# Fitting an antibody to Moritella acylphosphatase

This site on Moritella acylphosphatase mixes exposed hydrophobic side chains with charges of both signs and polar loop backbone. An antibody must cover the greasy parts while replacing the hydrogen bonds that buried polar groups lose to water.

Target: MSQQGNQIIVHGRVQMVGFRYATAQQALQLGLTGHAINLKNGDVEVQIFGDKTELDKLIIWLREGPDTAQVDALEISALDYKMLSSFTQG

Starting antibody Fv: VH: EVQLVQSGAEVKKPGESLKISCKGSGYNFAKSWIGWVRQMPGKGLEWMGIINLRNSKTRYSPSFQGQVTISADKSISTAYLQWSSLKASDTAMYYCAREGPGRGSPGAFDYWGQGTLVTVSS VL: QSVLTQPPSVSGAPGQRVTISCTGSSSNIGDDTGVHWYQQLPGTAPKLLIYGNNNRPSGVPDRFSGSKSGTSASLAITGLQSEDEADYYCQSIDISLSAYVFGGGTKLTVL

Backbone model:
């Protein structure tokens, strides 16, 4: 098992539609830590840390997001693993 | 100016089909979302469903899933709500409403049609 | 039963302040979702009054204001006027239902 991190910048109608909550629920179900926060420009920043297999599953889910959102694009980059205790909405 | 103009009042019998319309003007119709809202006589507002005109995807309230069909014809800036077989309990006012294209108002219906009264009786 | 709970009615005298509550849950108001408010005058279509918790569309007087805390939202009307007599609805997105949800409505009576 390799512990890794990803940052995902989520573009679209993704604020005020429950996106961060839905992302947190998915991350917790997958055993991932990190955060989802609203950015000033209307995007959401997602950082996730954990096993590569589970990171990839969350990224696949983020391409659609919850039914209440409209995800237009993802910008995905690598992060060094960071030990965190939870996934926060921030 | 943004306008939503709905088709006129309907008087129908149980079992008949019906398709009512909502024509948008004064904005880019194809980049908006059009929702449908029912108001039974003397009752509150009920969200029935919505169509995302950018991708033609529809979502329905669980209470209305399978009961109605929402569709659109973007070439004439028109959304539709239709029943294959009306019931007396479908008697209500039906509104269309626009969810605007801006990121700052997700889920808000900023412009409403005038309503279409549907009366279903023997 | 509405997913969002509003009092059936509220009343106030001209010039007074009234508030209308809208109580939901963690899957709607208690989430990163906006609360919207509509005014419906008798015999007319609803009109957007407040969006995204506390924003007013152009043309809505500043005596109308909105707020949100926890799983509840509130519409406040100051300087109450006879023309404010109407039905008021709150609305939000509910993530677990994947649906837009309205409150049951509140009839405001101006005394």
């Amino acid at each position: 098992m390799s512990q890794q991190g990803n940052q995902i910048i989520v573009h679209g109608r993704v604020q005020m539609v429950g996106f961060r909550y839905a992302t947190a629920q998915q991350a917790l179900q997958l055993g991932l830590t990190g955060h989802a926060i609203n950015l000033k420009n209307g995007d959401v920043e997602v950082q996730i840390f954990g096993d590569k297999t589970e990171l990839d599953k969350l990224i696949i889910w983020l391409r659609e997001g919850p039914d209440t959102a409209q995800v237009d694009a993802l910008e995905i980059s690598a992060l060094d693993y960071k030990m965190l205790s939870s996934f926060t909405q921030g | 100016e943004v306008q939503l103009v709905q088709s006129g009042a309907e008087v129908k019998k149980p079992g008949e089909s019906l398709k009512i319309s909502c024509k948008g003007s004064g904005y880019n119709f194809a980049k908006s979302w059009i929702g449908w809202v029912r108001q039974m006589p003397g009752k509150g507002l009920e969200w029935m469903g919505i169509i995302n005109l950018r991708n033609s995807k529809t979502r329905y309230s669980p209470s209305f899933q399978g009961q109605v069909t929402i569709s659109a014809d973007k070439s004439i800036s028109t959304a539709y709500l239709q029943w294959s077989s009306l019931k007396a309990s479908d008697t209500a006012m039906y509104y269309c409403a626009r969810e605007g294209p801006g990121r700052g108002s997700p889920g808000a219906f900023d412009y409403w049609g005038q309503g279409t009264l549907v009366t279903v009786s023997s | 039963q509405s997913v969002l709970t509003q009092p059936p009615s509220v009343s106030g005298a001209p010039g007074q302040r009234v508030t209308i509550s809208c109580t939901g849950s963690s899957s709607n108001i208690g989430d990163d979702t906006g609360v919207h408010w509509y005014q419906q005058l008798p015999g007319t279509a609803p009109k957007l009054l407040i969006y995204g918790n506390n924003n007013r569309p152009s043309g809505v007087p500043d005596r109308f204001s909105g707020s949100k805390s926890g799983t509840s939202a509130s519409l406040a009307i100051t300087g109450l006027q006879s023309e404010d007599e109407a039905d008021y609805y709150c609305q939000s997105i509910d993530i677990s239902l994947s649906a837009y949800v309205f409150g049951g409505g509140t009839k405001l009576t101006v005394l």

All structures and outcomes here are computed, with nothing measured in a lab. Numbering runs sequentially along each chain, and residues without a heavy-chain or light-chain label belong to the target. Each candidate is built on, and compared with, the best design so far.

## Heavy-chain R103->E, light-chain T33->V

The CDR-H3 arginine pairs with D43 and hydrogen-bonds to the G12 and N41 backbones; the CDR-L1 threonine grazes M16 and G18. What do glutamate and valine change?

Prediction: The ranking holds about level, and neither is kept. Glutamate finds no steady contact, while valine packs against V17, possibly compensating.

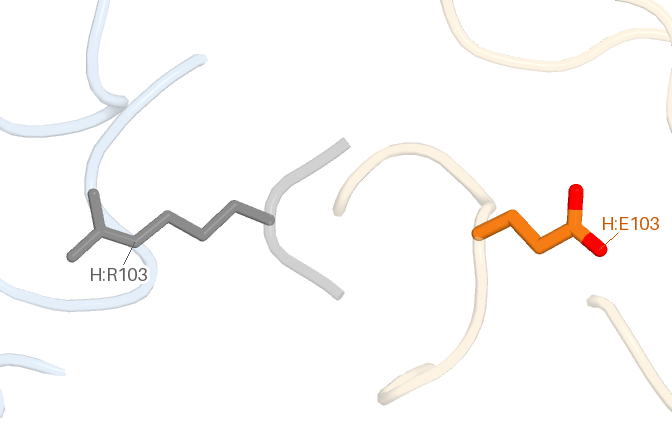
Heavy-chain R103->E, with the old binder overlaid on the new pose: old side chain gray, new orange, and target residues (blue elsewhere) too distant to draw. In every panel, a dashed line is a polar contact in that particular model; some don't hold up in repeat predictions, and the text doesn't count them.

## Heavy-chain P101->T, light-chain D31->N

The CDR-H3 proline has no steady contact, and the CDR-L1 aspartate only brushes Y21. Do these substitutions matter?

Prediction: The candidate ranks worse and is dropped. It yields no reliable pose, so contacts cannot explain why.

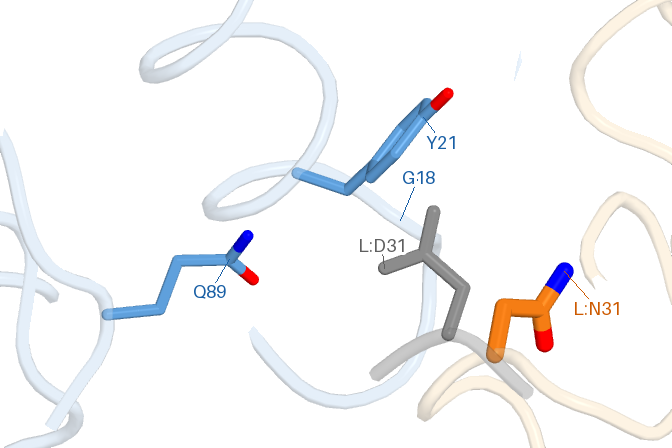
Light-chain D31->N with target G18, Y21 and Q89.

## Light-chain G34->F

This CDR-L1 glycine scarcely reaches M16. How does an aromatic ring fare here?

Prediction: Predicted binding is stronger, and the substitution stays. Phenylalanine packs against M16, probably burying its hydrophobic side chain, while polar contacts rearrange elsewhere.

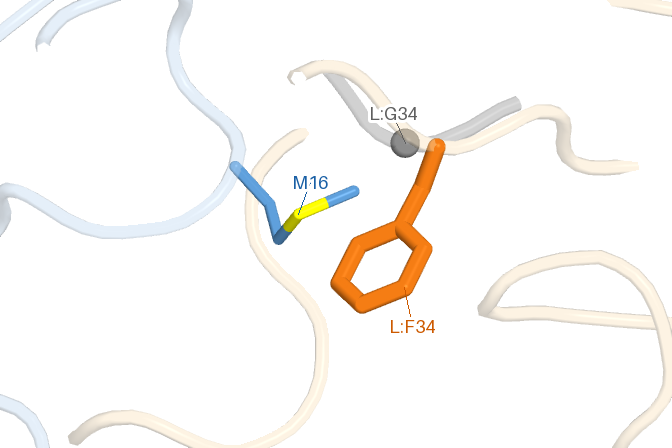
Light-chain G34->F with target M16.

## Heavy-chain P106->M

This CDR-H3 proline skims R13, Q15, M16 and V17. What does a longer, flexible side chain do?

Prediction: Predicted affinity is about the same, so proline remains. Methionine packs against R13, M16 and V17, but lost loop rigidity may offset that.

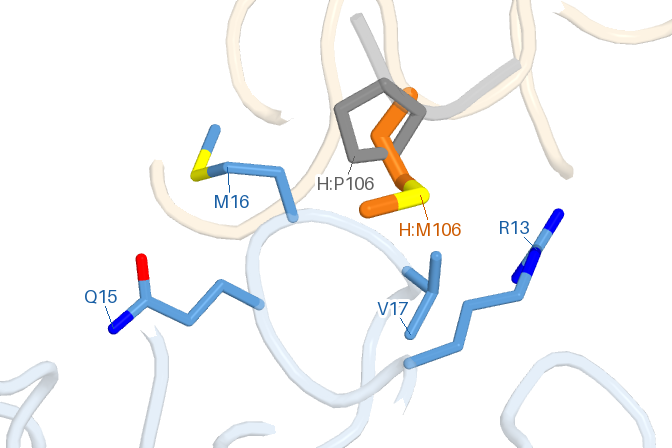
Heavy-chain P106->M with target R13, Q15, M16 and V17.

## Heavy-chain E99->A, light-chain S98->Y

The CDR-H3 glutamate forms a salt bridge with R13; the CDR-L3 serine grazes D67 and T68. What if one shrinks and the other grows?

Prediction: Predicted binding is weaker, and both are discarded. Tyrosine packs against Y21, A22 and P66, but alanine hardly reaches R13. The lost salt bridge is a plausible cause, though not isolated.

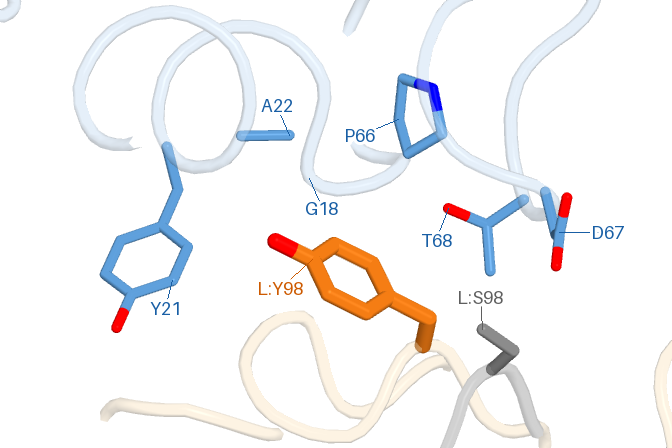
Light-chain S98->Y with target residues including Y21, A22 and P66.

## Heavy-chain G107->N, light-chain S96->I

The CDR-H3 glycine brushes R13, and the CDR-L3 serine has no steady partner. What comes of enlarging both?

Prediction: The pair ranks better and carries forward. Asparagine lightly touches R13, M16, V17 and T68, isoleucine grazes Y21, and heavy-chain R103 regains its D43 salt bridge. The benefit may be indirect, and neither substitution can claim it alone.

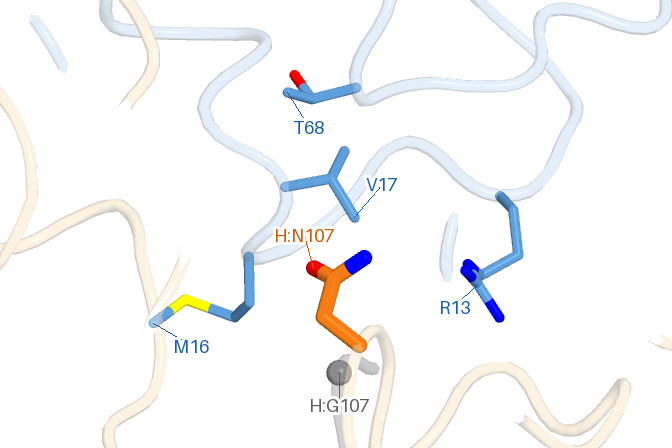
Heavy-chain G107->N with target R13, M16, V17 and T68.

## Heavy-chain W33->K

This CDR-H1 tryptophan lies against R13. What happens with a positive charge in its place?

Prediction: Predicted affinity is higher, so lysine joins the best design so far. It hydrogen-bonds to the D67 and A69 backbones, while heavy-chain N107 gains a bond to the T68 backbone and heavy-chain R59 pairs with D67. These gains likely outweigh repulsion from nearby R13.

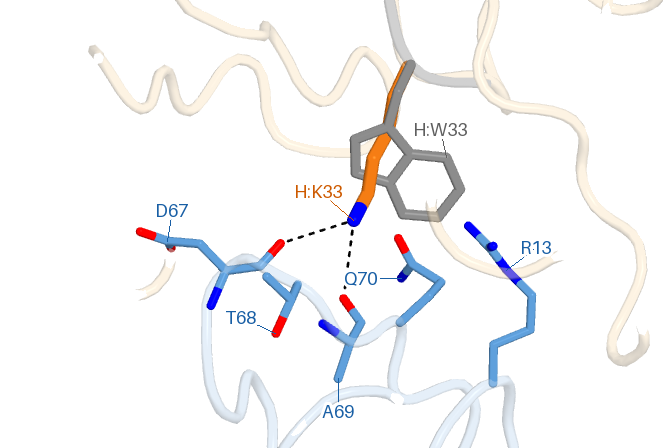
Heavy-chain W33->K, old binder overlaid on the new pose, with target R13, D67, T68, A69 and Q70.

## Heavy-chain N107->H

The new asparagine hydrogen-bonds to the T68 backbone. How does histidine compare?

Prediction: It ranks worse, and asparagine stays. Histidine keeps the bond and packs against V17 and T68, but heavy-chain K33 loses its bond to D67, and heavy-chain N52 its bond to Q70. The ring may nudge neighbouring loops out of position.

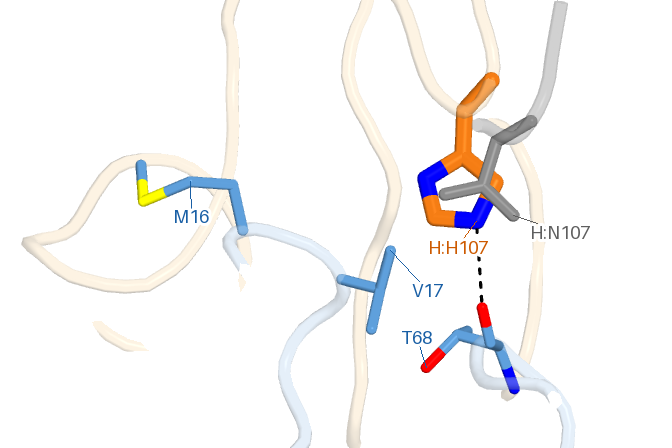
Heavy-chain N107->H with target M16, V17 and T68.

## Light-chain D32->W

This CDR-L1 aspartate pairs with R20 and hydrogen-bonds to the M16 backbone. What follows from trading charge for aromatic surface?

Prediction: Predicted binding is far weaker, so aspartate remains. Tryptophan packs against Y21 and Q89 and makes backbone-to-backbone bonds with V17 and G18. These apparently cannot replace a charged partner for R20.

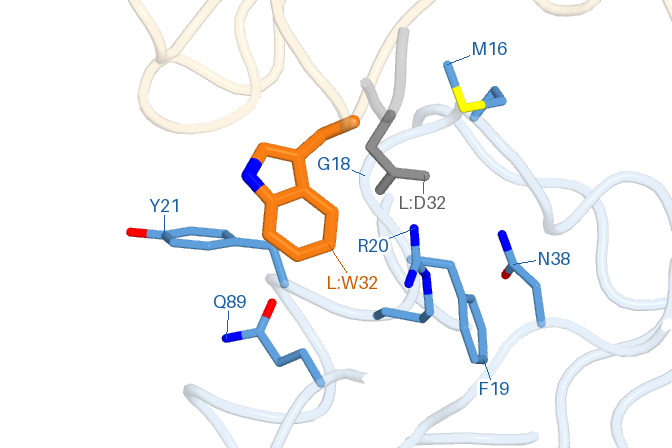
Light-chain D32->W with target residues including M16, R20, Y21 and Q89.

## Heavy-chain G102->F, light-chain S98->R

The CDR-H3 glycine just reaches R13, while the CDR-L3 serine skims D67 and T68. Do bigger side chains make a difference?

Prediction: The ranking hardly moves, and neither is adopted. Phenylalanine only brushes R13 and arginine only brushes D67, suggesting both stay peripheral.

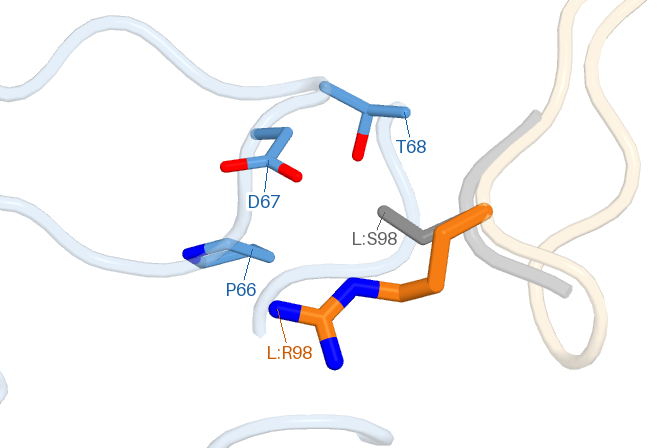
Light-chain S98->R with target P66, D67 and T68.

## Heavy-chain P106->W

This proline now rests against V17. How does tryptophan suit the spot?

Prediction: Predicted affinity is lower, and proline is retained. Tryptophan packs against R13 and V17, but salt bridges from heavy-chain E99 to R13 and heavy-chain R54 to D72 disappear. Since methionine is tolerated in an earlier design, the ring's bulk is a likelier problem than losing proline.

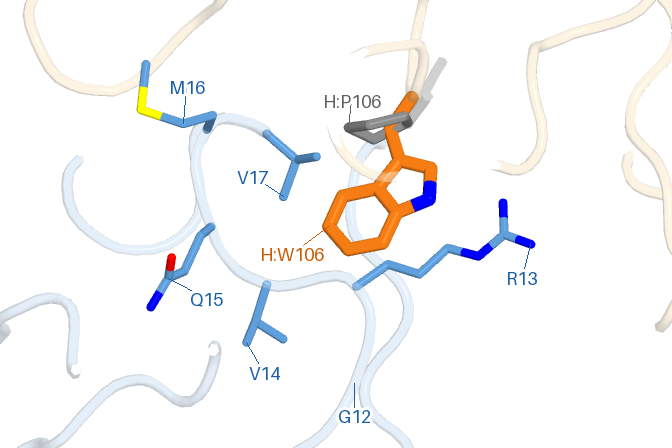
Heavy-chain P106->W with target G12 through V17.

## Heavy-chain N52->S, heavy-chain N107->S

These asparagines, in CDR-H2 and CDR-H3, hydrogen-bond to Q70 and the T68 backbone respectively. What does shortening both do?

Prediction: This candidate ranks worse and is set aside. Both bonds vanish, probably because serine cannot reach, though each loss's share is unknown.

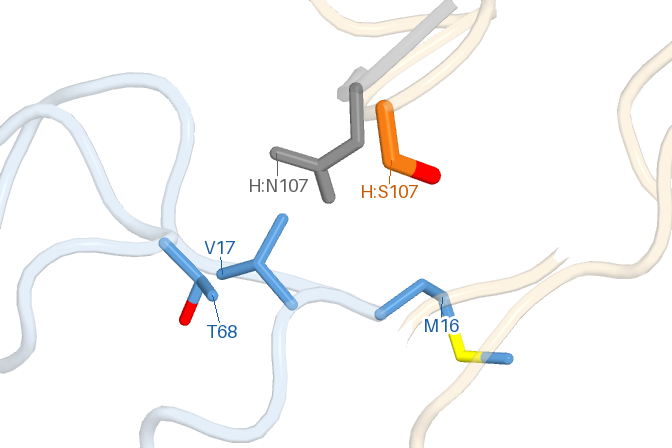
Heavy-chain N107->S with target M16, V17 and T68.

## Heavy-chain K31->N, light-chain S98->T

The CDR-H1 lysine has no steady contact; the CDR-L3 serine grazes D67 and T68. What comes of removing a charge and adding a methyl group?

Prediction: Predicted binding is stronger, making this the best design so far. The contacts are essentially unchanged and do not explain the gain.

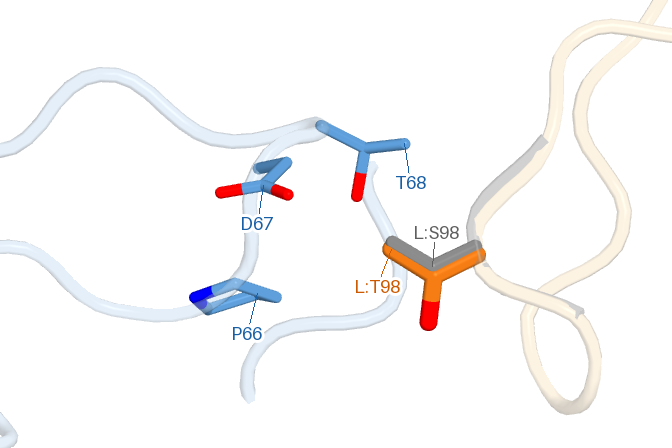
Light-chain S98->T with target P66, D67 and T68.

## Heavy-chain G102->Y

This CDR-H3 glycine still lightly touches R13. What does tyrosine do here?

Prediction: With predicted affinity about level, glycine stays. Tyrosine, like phenylalanine, merely brushes R13, so a ring seems to add little.

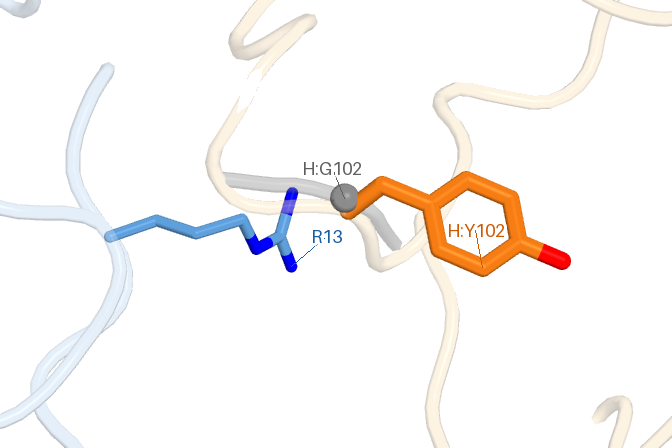
Heavy-chain G102->Y with target R13.

## Light-chain Y100->Q

This CDR-L3 tyrosine makes glancing contact with T68. How does glutamine fare?

Prediction: It ranks worse and is not kept. Glutamine has no steady target contact. So small a loss hardly explains the result; perhaps the ring supports neighbouring loops.

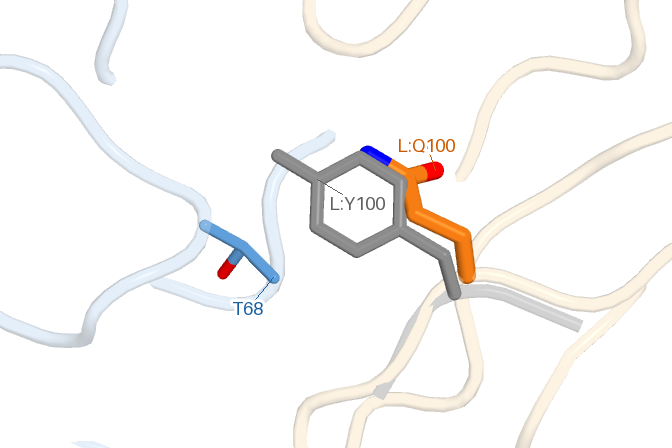
Light-chain Y100->Q with target T68.

## The final design

The best design overall combines heavy-chain K31->N, W33->K and G107->N with light-chain G34->F, S96->I and S98->T. It ranks far better than the start, with a confidently predicted interface.

Final sequence: VH: EVQLVQSGAEVKKPGESLKISCKGSGYNFANSKIGWVRQMPGKGLEWMGIINLRNSKTRYSPSFQGQVTISADKSISTAYLQWSSLKASDTAMYYCAREGPGRGSPNAFDYWGQGTLVTVSS VL: QSVLTQPPSVSGAPGQRVTISCTGSSSNIGDDTFVHWYQQLPGTAPKLLIYGNNNRPSGVPDRFSGSKSGTSASLAITGLQSEDEADYYCQSIDIILTAYVFGGGTKLTVL

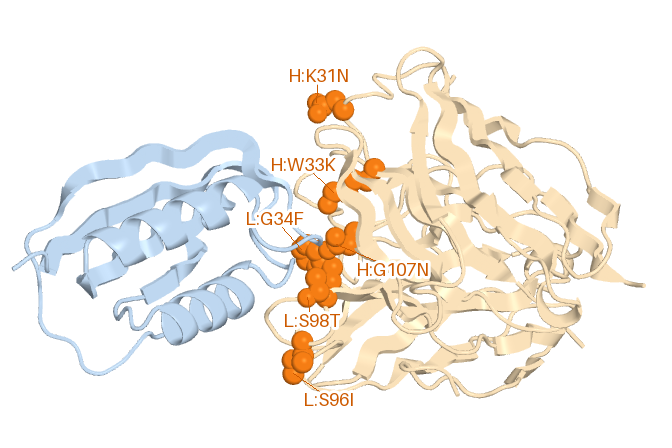
The final complex, target pale blue and binder pale orange, with side chains that differ from the start as orange spheres.

## What this target wants

The predictions favor hydrophobic cover for M16, V17 and Y21, supplied by light-chain F34, I93, I95 and I96 and compact heavy-chain P106. They also favor acidic partners for the target's arginines: light-chain D32 for R20 and, less certainly, heavy-chain E99 for R13. From D67 to Q70, they prefer hydrogen-bonding side chains of suitable reach, as in heavy-chain K33, N52 and N107.

They disfavor bulk that gains packing at the cost of these polar contacts: tryptophan at heavy-chain 106, histidine at heavy-chain 107 and, above all, tryptophan at light-chain 32.